# Reading an antibody interface on type II secretion protein G

The target was protein G of the Marinobacter type II secretion system, possibly just one domain of it. The site spanned helices, strands and loops, mixing many acidic side chains with arginines and hydrophobic patches. The binder was an antibody Fv, with residues numbered sequentially along each chain.

Target: MIALMASLAAPVVYKSVVRAKESALKETLQISRLALDDFYTDKGRYPSTLSELVEEKYLRSEPYDPVIESSTQWVLERSYERQGIIDISSASNEAALDGSLYSEW

Starting design: VH: DVQLQESGPSLVKPSQTLSLTCSVTGDTKRIKGWSWIRKFPGNRLEYMGFVFPDGEAYYNPSLKSRISITRDTSKNQYYLDLNSVTTEDTATYYCANYKLSYWGQGTLVTVSA VL: DIVLTQSPATLSVTPGNSVSLSCRASQSVDTNLHWYQQKSHESPRLLIKYASLSMSGIPSRFSGSGSGTDFTLSINSVETEDFGMYFCQQSESDPRTFGGGTKLEIK

Predicted starting complex, target first:
């Protein structure tokens, strides 16, 4: 009975972990994009690095991608005219649970 | 999903202003801006410029004295004006989002006397 | 302006064979290099963003590689719907620029 119940629980636990990572990634993207835009509103330019968002107190720490498991592998869209990072996306081209690619979120 | 559609005249006389409209439908929440691109005869693509949602625009320096890109966010419409056209401005004109991942179908504009 | 040089200008291939298309930048664009397909009478379609990230719905036979100045679009086992123009485009520096294109045609 215990071994059977553990075998039935494993797929549910796996999907729960992935859903948690996906929720964390969505939240991180939203918060990071808001911080980028707030920085622009205050400074008249975008930050040159993600570290600048932390140094200037727009974020408490550098964004962490829980799917890639890194804070240094983001895809950063830059604008020459606005002098910095205008958007951030995951570098993971893996499919999410809903079939979309993390890099397109 | 986002869909874009170009509209405007297909024939313009030299020295006149070419005016095109891009109409956008769909979810534009994450769209950072809108671009105009043209394709000349012979398959050469030129990025013309873009406009941010707040109305600030940036132009290819090769066109800066002649180009204007504006928007009307209440209509989800984006406009290209290209002044003082010559036959060398004959091209297919596309609108696209800032990332160039959504494109309109294109409209051929011929500049001819 | 950053000049993107695509080679070859025309590439003739028998369906089922594999091909590689080259894009070289006049200065480093890091990974800010994107690939588009344009078939006759259609708009450009973004295939690969940031050198190697395939867009949703793009067949797995398309792949991109490279960084800095040298980039490659690879098409394994070309299919008849793959024929058309292929463009690279850089977003490292404004103005954004496109390569001159490679025409992929049936042999």
């Amino acid at each position: 009975m215990i071994a059977l119940m553990a075998s039935l629980a494993a797929p549910v636990v796996y999907k729960s972990v992935v859903r948690a990572k996906e929720s964390a990634l969505k939240e991180t993207l939203q918060i990071s994009r808001l911080a980028l835009d707030d920085f622009y509103t205050d400074k008249g330019r975008y930050p040159s690095t993600l570290s600048e968002l932390v140094e200037e107190k727009y974020l408490r720490s550098e964004p962490y991608d829980p799917v890639i498991e890194s804070s240094t592998q983001w895809v950063l869209e830059r604008s020459y005219e606005r002098q910095g990072i205008i958007d951030i996306s995951s570098a993971s081209n893996e499919a999410a649970l809903d079939g979309s690619l993390y890099s397109e979120w | 999903d986002v869909q874009l559609q170009e509209s405007g005249p297909s024939l313009v006389k030299p020295s006149q202003t070419l005016s095109l409209t891009c109409s956008v439908t769909g979810d534009t929440k994450r769209i950072k801006g809108w671009s105009w691109i043209r394709k000349f005869p012979g398959n050469r693509l030129e990025y013309m410029g873009f406009v941010f949602p707040d109305g600030e625009a940036y132009y290819n320096p090769s066109l800066k004295s002649r180009i204007s890109i504006t928007r009307d966010t209440s209509k989800n419409q984006y406009y290209l004006d290209l002044n003082s056209v010559t036959t060398e401005d004959t091209a297919t004109y596309y609108c696209a989002n800032y990332k160039l991942s959504y494109w309109g179908q294109g409209t051929l504009v011929t500049v001819s006397a | 302006d950053i000049v993107l040089t695509q080679s070859p200008a025309t590439l003739s291939v028998t369906p089922g064979n594999s091909v590689s298309l080259s894009c070289r930048a006049s200065q480093s664009v890091d990974t800010n290099l994107h690939w588009y397909q344009q078939k006759s009478h259609e708009s450009p379609r973004l295939l690969i963003k940031y050198a190697s990230l395939s867009m949703s719905g793009i067949p797995s036979r398309f792949s991109g590689s490279g960084s800095g100045t040298d980039f490659t679009l690879s098409i394994n086992s070309v299919e008849t719907e793959d024929f058309g123009m292929y463009f690279c485009q850089q977003s490292e520096s404004d103005p954004r620029t496109f390569g001159g294109g490679t025409k992929l045609e049936i042999k």

At the start, the heavy chain met target Asp37 and the stretch from Glu77 to Asp87, while the light chain reached Val75, Tyr80, Asn93 and the target's tail. Every structure and binding change here was computed, and none was measured. Each round modified the best design so far, called the parent.

## Round 1: heavy-chain Phe50→Tyr

For the Phe50→Tyr variant, binding probably deteriorated sharply. The phenylalanine, in CDR-H2, had rested against target Glu81. Tyrosine adds only a hydroxyl, which may have lacked room, but the variant could not be placed reliably enough to tell.

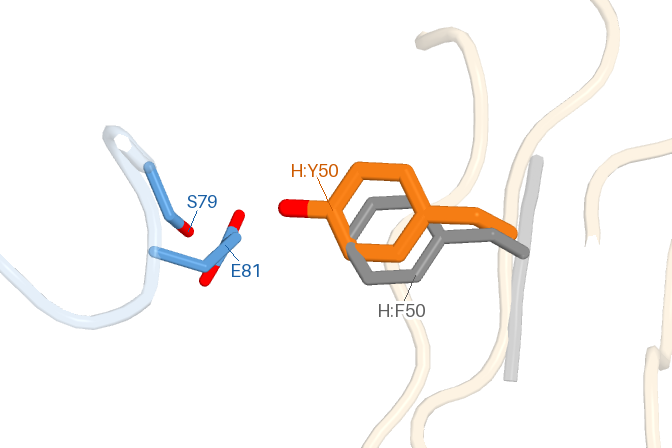
Heavy-chain Phe50→Tyr near target Ser79 and Glu81, with the old side chain gray, the new one orange and target residues blue. These views use one predicted model apiece and draw its polar contacts as dashes; the text follows the consensus of the predictions, so the two can differ.

## Round 2: heavy-chain Tyr58→Arg

Swapping in Tyr58→Arg gave a much weaker predicted binder. This CDR-H2 tyrosine also lay against target Glu81. Arginine might suit a glutamate, but target Arg82 next door could repel it. With no trustworthy model of the complex, the cause stayed uncertain.

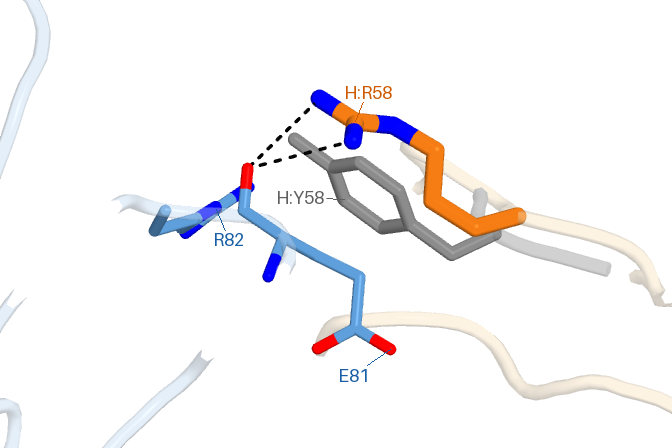
Heavy-chain Tyr58→Arg near target Glu81 and Arg82.

## Round 3: heavy-chain Phe52→Trp

Predicted affinity improved with Phe52→Trp. In CDR-H2, phenylalanine had touched only target Arg82. Tryptophan kept that contact, reached Ser79 and Ile86, and hydrogen-bonded to Glu81. The broader ring apparently outweighed some lost packing, including that of heavy-chain Phe50 on target Glu81. This variant became the parent.

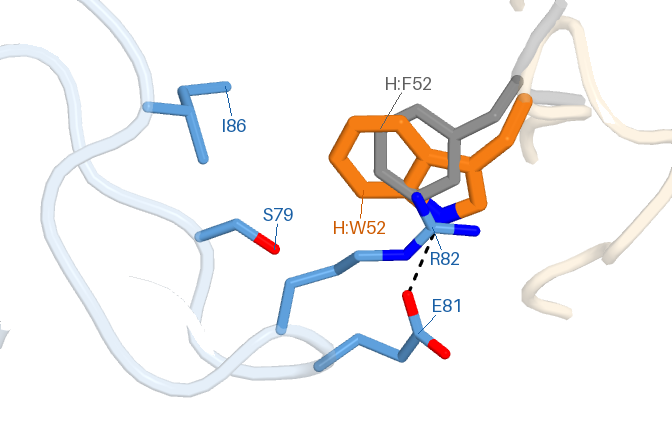
Heavy-chain Phe52→Trp with target Ser79, Glu81, Arg82 and Ile86.

## Round 4: light-chain Met55→Arg/Ser56→Gln

After Met55→Arg/Ser56→Gln, the binder was predicted to hold the target more tightly than the parent did. Both positions lie in CDR-L2. Gln56 kept serine's contacts with target Leu101 and Glu104, and its longer side chain added packing on Ser100 and a hydrogen bond to the Gly99 backbone. Arg55, like methionine, only grazed the target, though light-chain Lys49 gained a salt bridge to target Glu104. Neither replacement could be credited alone, and both were carried forward.

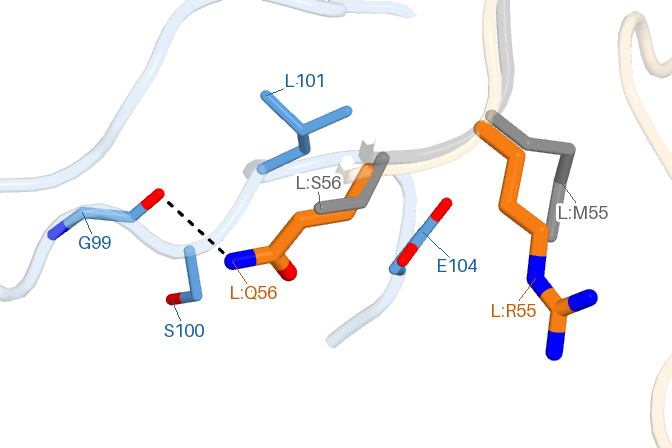
Light-chain Met55→Arg/Ser56→Gln with target Gly99, Ser100, Leu101 and Glu104.

## Round 5: light-chain Asp30→Glu

The Asp30→Glu replacement had essentially no net effect on predicted binding. Neither acid made lasting contact with the target from this CDR-L1 position, so the extra length presumably had nothing to reach. The parent stayed.

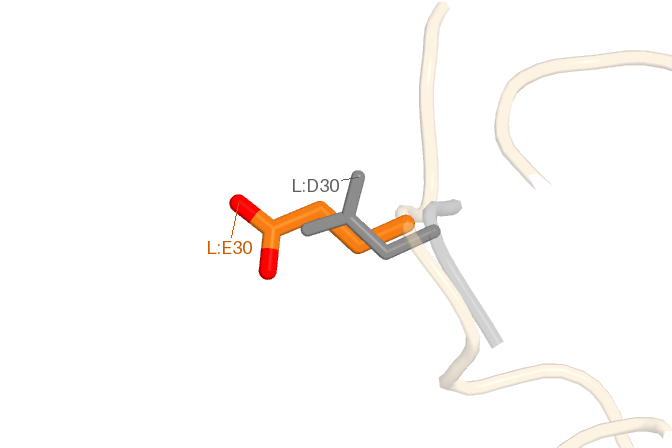
Light-chain Asp30→Glu, with no target residue close enough to draw.

## Round 6: heavy-chain Trp52→Phe

For the Trp52→Phe reversion, binding probably weakened. The smaller ring kept target Arg82 but gave up Ser79 and Ile86, and heavy-chain Lys32 lost a hydrogen bond to the target's Ile86 backbone. Heavy-chain Phe50 returned to target Glu81, apparently without making up the difference. Tryptophan stayed.

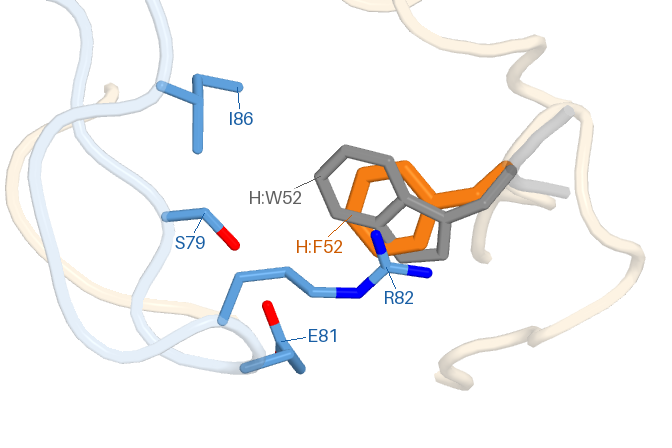
Heavy-chain Trp52→Phe with target Ser79, Glu81, Arg82 and Ile86.

## Round 7: light-chain Ser54→Tyr

Swapping in Ser54→Tyr produced a stronger predicted binder. Serine had hydrogen-bonded to target Asn93 through its backbone. Tyrosine kept that bond and laid its ring against the asparagine, a plausible source of the gain. Elsewhere in CDR-L2, Ser52 gained a backbone hydrogen bond to target Asn93 as Leu53 left it. Tyr54 joined the parent.

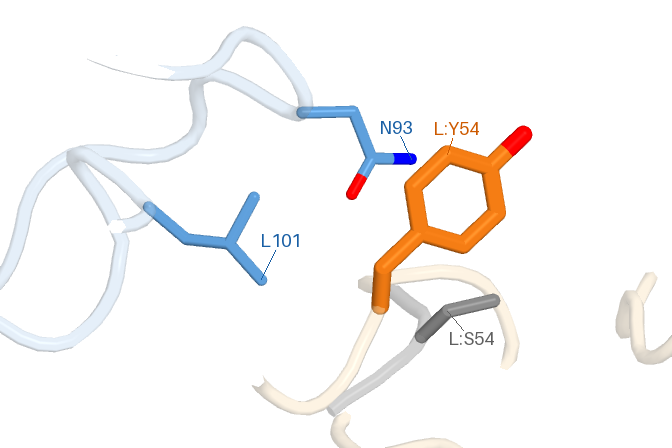
Light-chain Ser54→Tyr with target Asn93 and Leu101.

## Round 8: heavy-chain Tyr98→Asp

Computed affinity rose with Tyr98→Asp. The CDR-H3 tyrosine had packed against target Glu77 and Ile86 and hydrogen-bonded to the Arg78 backbone. Aspartate surrendered all this and put a negative charge near Glu77, so its own contacts did not explain the gain. Heavy-chain Lys32 did recover its packing on target Asp87, hinting at an indirect effect. Asp98 was carried forward.

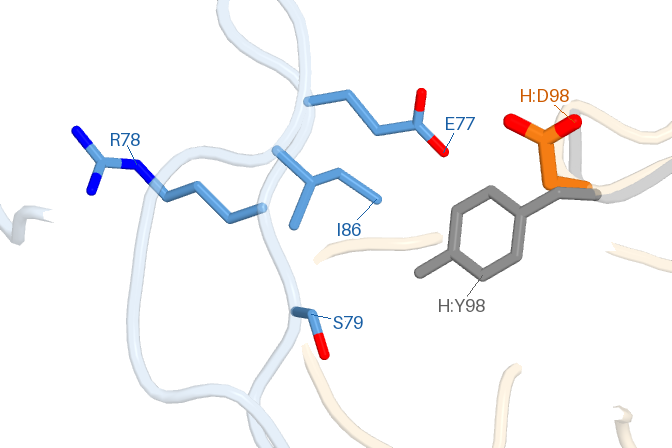
Heavy-chain Tyr98→Asp with target Glu77, Arg78, Ser79 and Ile86.

## Round 9: heavy-chain Tyr58→Ile/light-chain Tyr54→Leu

After Tyr58→Ile/Tyr54→Leu, the modelled grip was looser than the parent's. Heavy-chain Ile58 still touched target Glu81, while light-chain Leu54 kept the backbone bond to target Asn93 but lost the ring's packing. Light-chain Ser52 lost its bond to Asn93 too, and a salt bridge that the parent now showed between light-chain Arg55 and target Glu104 disappeared. Either replacement could have been responsible, and neither was kept.

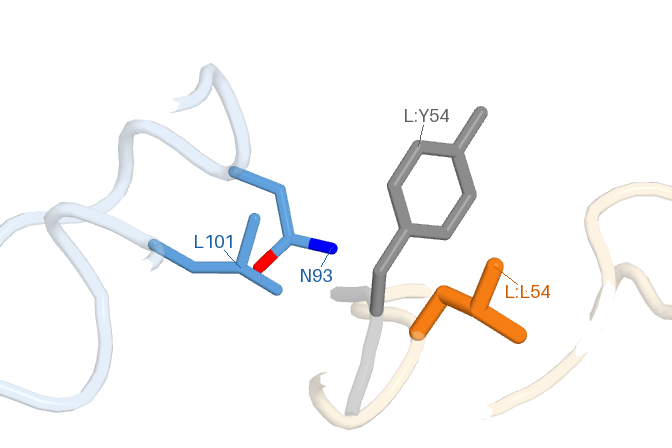
Light-chain Tyr54→Leu with target Asn93 and Leu101.

## Round 10: heavy-chain Asp98→Val

The Asp98→Val replacement severely impaired predicted binding. Valine removed the like charge near target Glu77 but hardly reached that residue. Heavy-chain Arg30 and Lys32 lost their packing on target Arg33 and Asp87, respectively. Aspartate's advantage over tyrosine therefore seemed to involve more than smaller size, and it stayed.

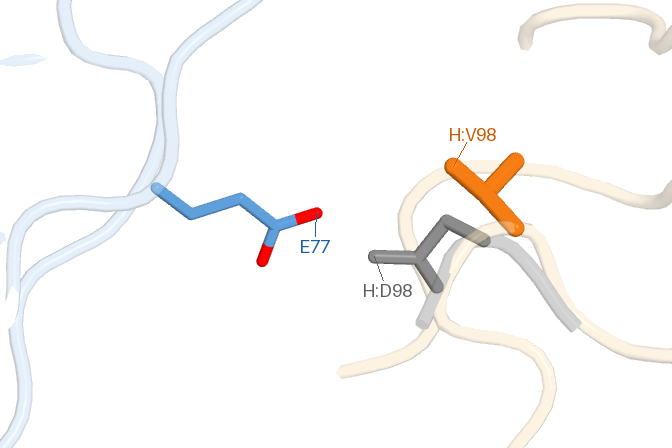
Heavy-chain Asp98→Val near target Glu77.

## Round 11: light-chain Arg55→Leu/Asp94→Thr

For the Arg55→Leu/Asp94→Thr variant, binding probably fell steeply. In CDR-L3, threonine removed a like charge near target Glu81 and packed on Tyr80. Neutral Leu55, however, could not keep arginine's salt bridge to target Glu104, and light-chain Lys49 lost its bridge there as well. Those losses offered a likely explanation, though the replacements were not tested separately. The parent stood.

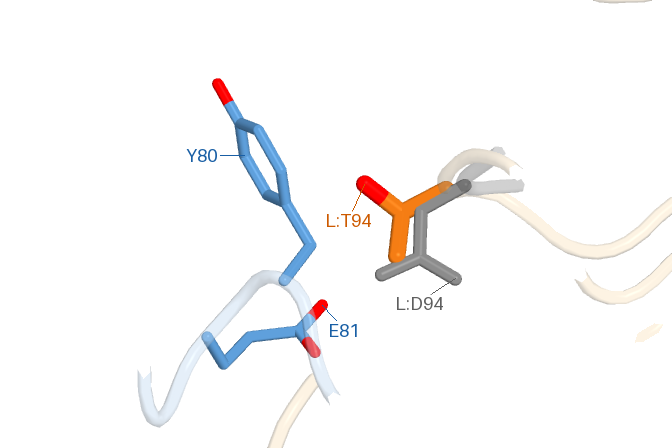
Light-chain Asp94→Thr with target Tyr80 and Glu81.

## Round 12: heavy-chain Asp98→Glu

With Asp98→Glu swapped in, the design was expected to bind much like the parent. Glutamate also sat near target Glu77. Set beside tyrosine and valine, this suggested a preference for an acid, perhaps one helping to position nearby basic side chains of the heavy chain. Aspartate was retained.

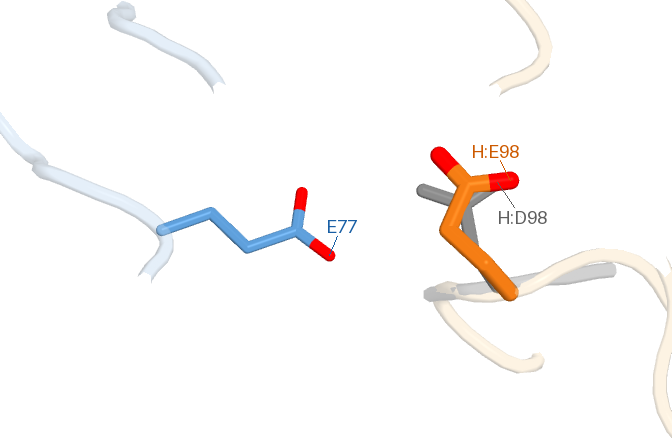
Heavy-chain Asp98→Glu near target Glu77.

## Round 13: light-chain Tyr50→Gln

Predicted affinity was compromised by Tyr50→Gln. Both side chains touched target Val75 from CDR-L2, but a flexible, polar glutamine likely covered that hydrophobic residue less well than a ring. Light-chain Leu53 also lost its packing on target Ala91. Tyrosine stayed.

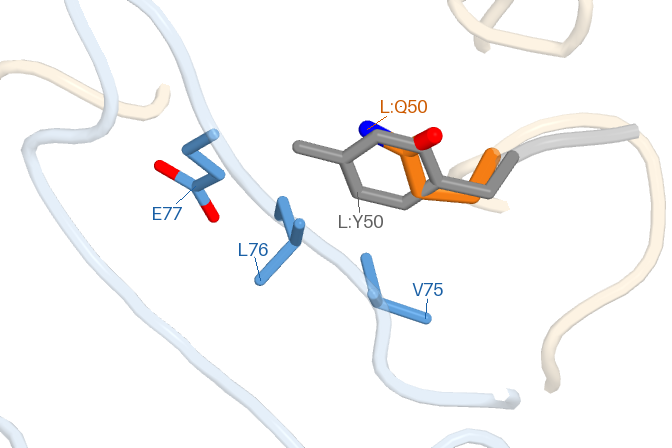
Light-chain Tyr50→Gln with target Val75, Leu76 and Glu77.

## Round 14: light-chain Tyr54→Trp

After Tyr54→Trp, the binder was predicted to hold on about as tightly as the parent. Tryptophan preserved both the backbone hydrogen bond and the packing on target Asn93. Either aromatic face seemed sufficient, and the parent kept tyrosine.

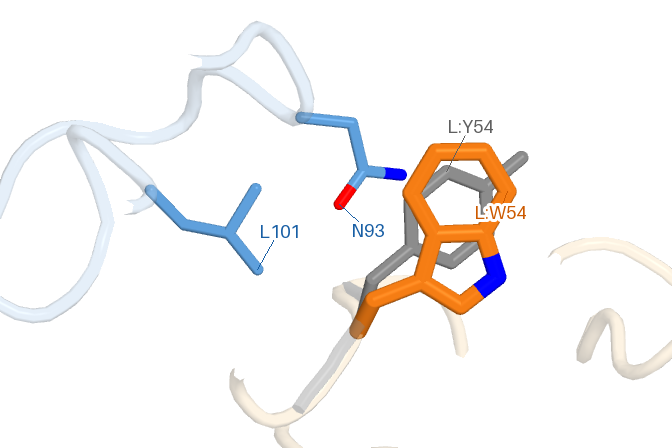
Light-chain Tyr54→Trp with target Asn93 and Leu101.

## Round 15: light-chain Arg55→Lys

The Arg55→Lys replacement left computed binding largely unchanged. Lysine maintained the salt bridge to target Glu104, suggesting that positive charge mattered more than arginine's particular shape. Arginine remained in the parent.

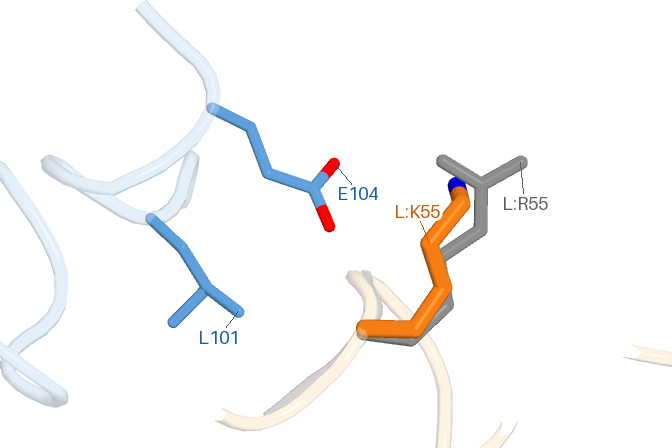
Light-chain Arg55→Lys with target Leu101 and Glu104.

## Round 16: light-chain Leu53→Phe

For the Leu53→Phe variant, binding probably worsened greatly. Leucine had packed on target Ala91 from CDR-L2, and phenylalanine reached Val75 and Asn93 as well. The added contacts did not explain the decline. The ring may have crowded the interface, since heavy-chain Lys32 lost its packing on target Asp87. Leucine stayed.

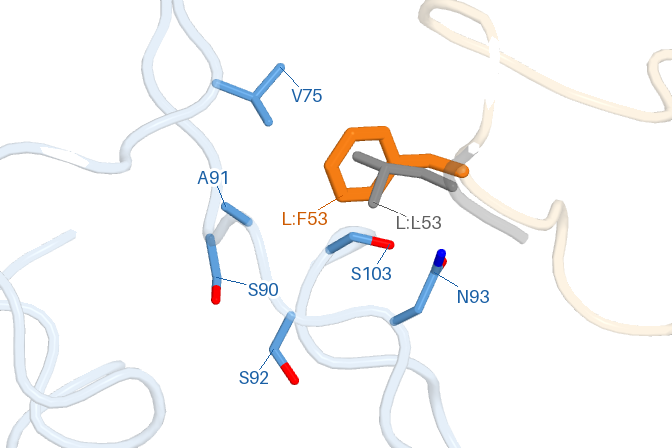
Light-chain Leu53→Phe with target Val75, Ser90, Ala91, Ser92, Asn93 and Ser103.

## Round 17: light-chain Tyr50→Ile

Swapping in Tyr50→Ile gave a weaker predicted binder. Isoleucine still packed on target Val75, so the contacts offered no clear cause. Together with the glutamine result, this suggested that tyrosine's flat ring mattered beyond simple hydrophobicity. The parent was unchanged.

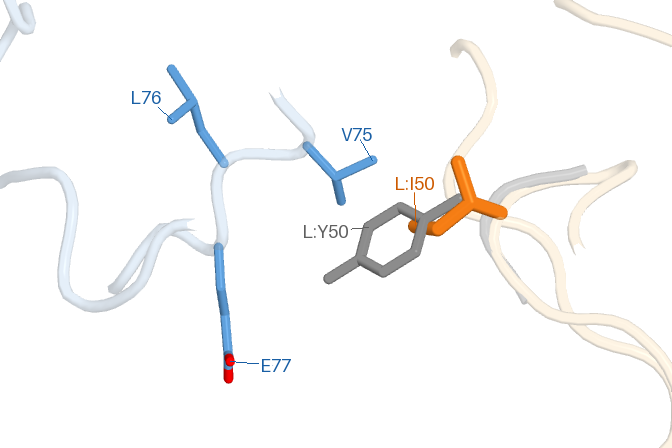
Light-chain Tyr50→Ile with target Val75, Leu76 and Glu77.

## Round 18: heavy-chain Trp52→Phe

Predicted affinity dropped with Trp52→Phe, this time tested on the later parent. Phenylalanine touched target Glu81 and Arg82 but again lost Ser79 and Ile86, supporting the idea that tryptophan's reach was what counted. Tryptophan was retained.

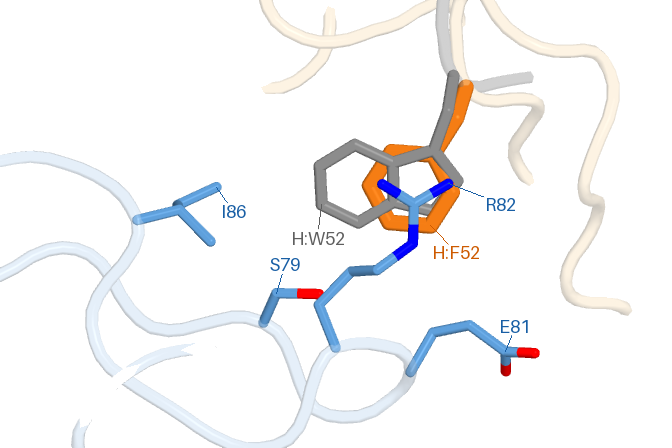
Heavy-chain Trp52→Phe with target Ser79, Glu81, Arg82 and Ile86.

## What this target wants from a binder

The best design emerged in round 8, carrying heavy-chain Phe52→Trp/Tyr98→Asp and light-chain Ser54→Tyr/Met55→Arg/Ser56→Gln. It was predicted to bind far better than the start, with a confidently modelled interface.

Final design: VH: DVQLQESGPSLVKPSQTLSLTCSVTGDTKRIKGWSWIRKFPGNRLEYMGFVWPDGEAYYNPSLKSRISITRDTSKNQYYLDLNSVTTEDTATYYCANDKLSYWGQGTLVTVSA VL: DIVLTQSPATLSVTPGNSVSLSCRASQSVDTNLHWYQQKSHESPRLLIKYASLYRQGIPSRFSGSGSGTDFTLSINSVETEDFGMYFCQQSESDPRTFGGGTKLEIK

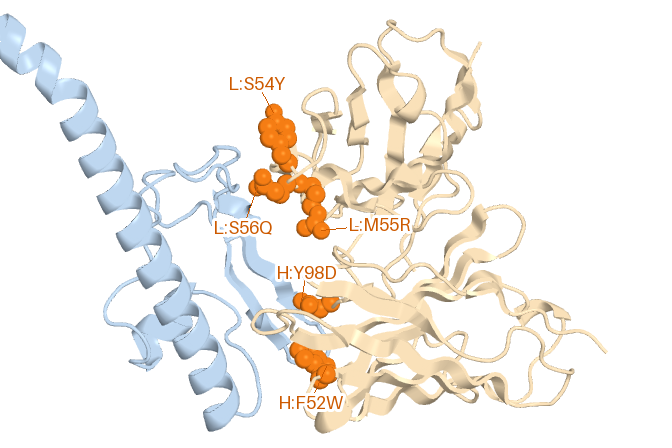
The final complex, with the target pale blue, the binder pale orange and side chains that differ from the start as orange spheres.

On the heavy chain, the predictions favored tryptophan at 52, spanning target Ser79, Arg82 and Ile86, and an acid at 98 despite nearby target Glu77. Salt bridges that were never varied surrounded them: heavy-chain Arg30 to target Asp87, Lys32 to Asp37, Lys99 to Glu77 and Asp87, and Asp54 and Glu56 to Arg82.

On the light chain, they favored tyrosine at 50 over target Val75, leucine at 53 against Ala91, and tyrosine or tryptophan at 54 on Asn93. Arginine or lysine at 55 joined light-chain Lys49 at target Glu104, while Gln56, introduced only alongside Arg55, lay along the target's Gly99 to Leu101 loop.

The predictions argued against tyrosine at heavy-chain 50, phenylalanine at 52, arginine at 58 and valine at 98, and against glutamine or isoleucine at light-chain 50 and phenylalanine at 53. Removing the charge at light-chain 55 also looked risky. They favored matching each side chain to its spot, since neither extra contacts nor the removal of a like charge guaranteed a predicted gain.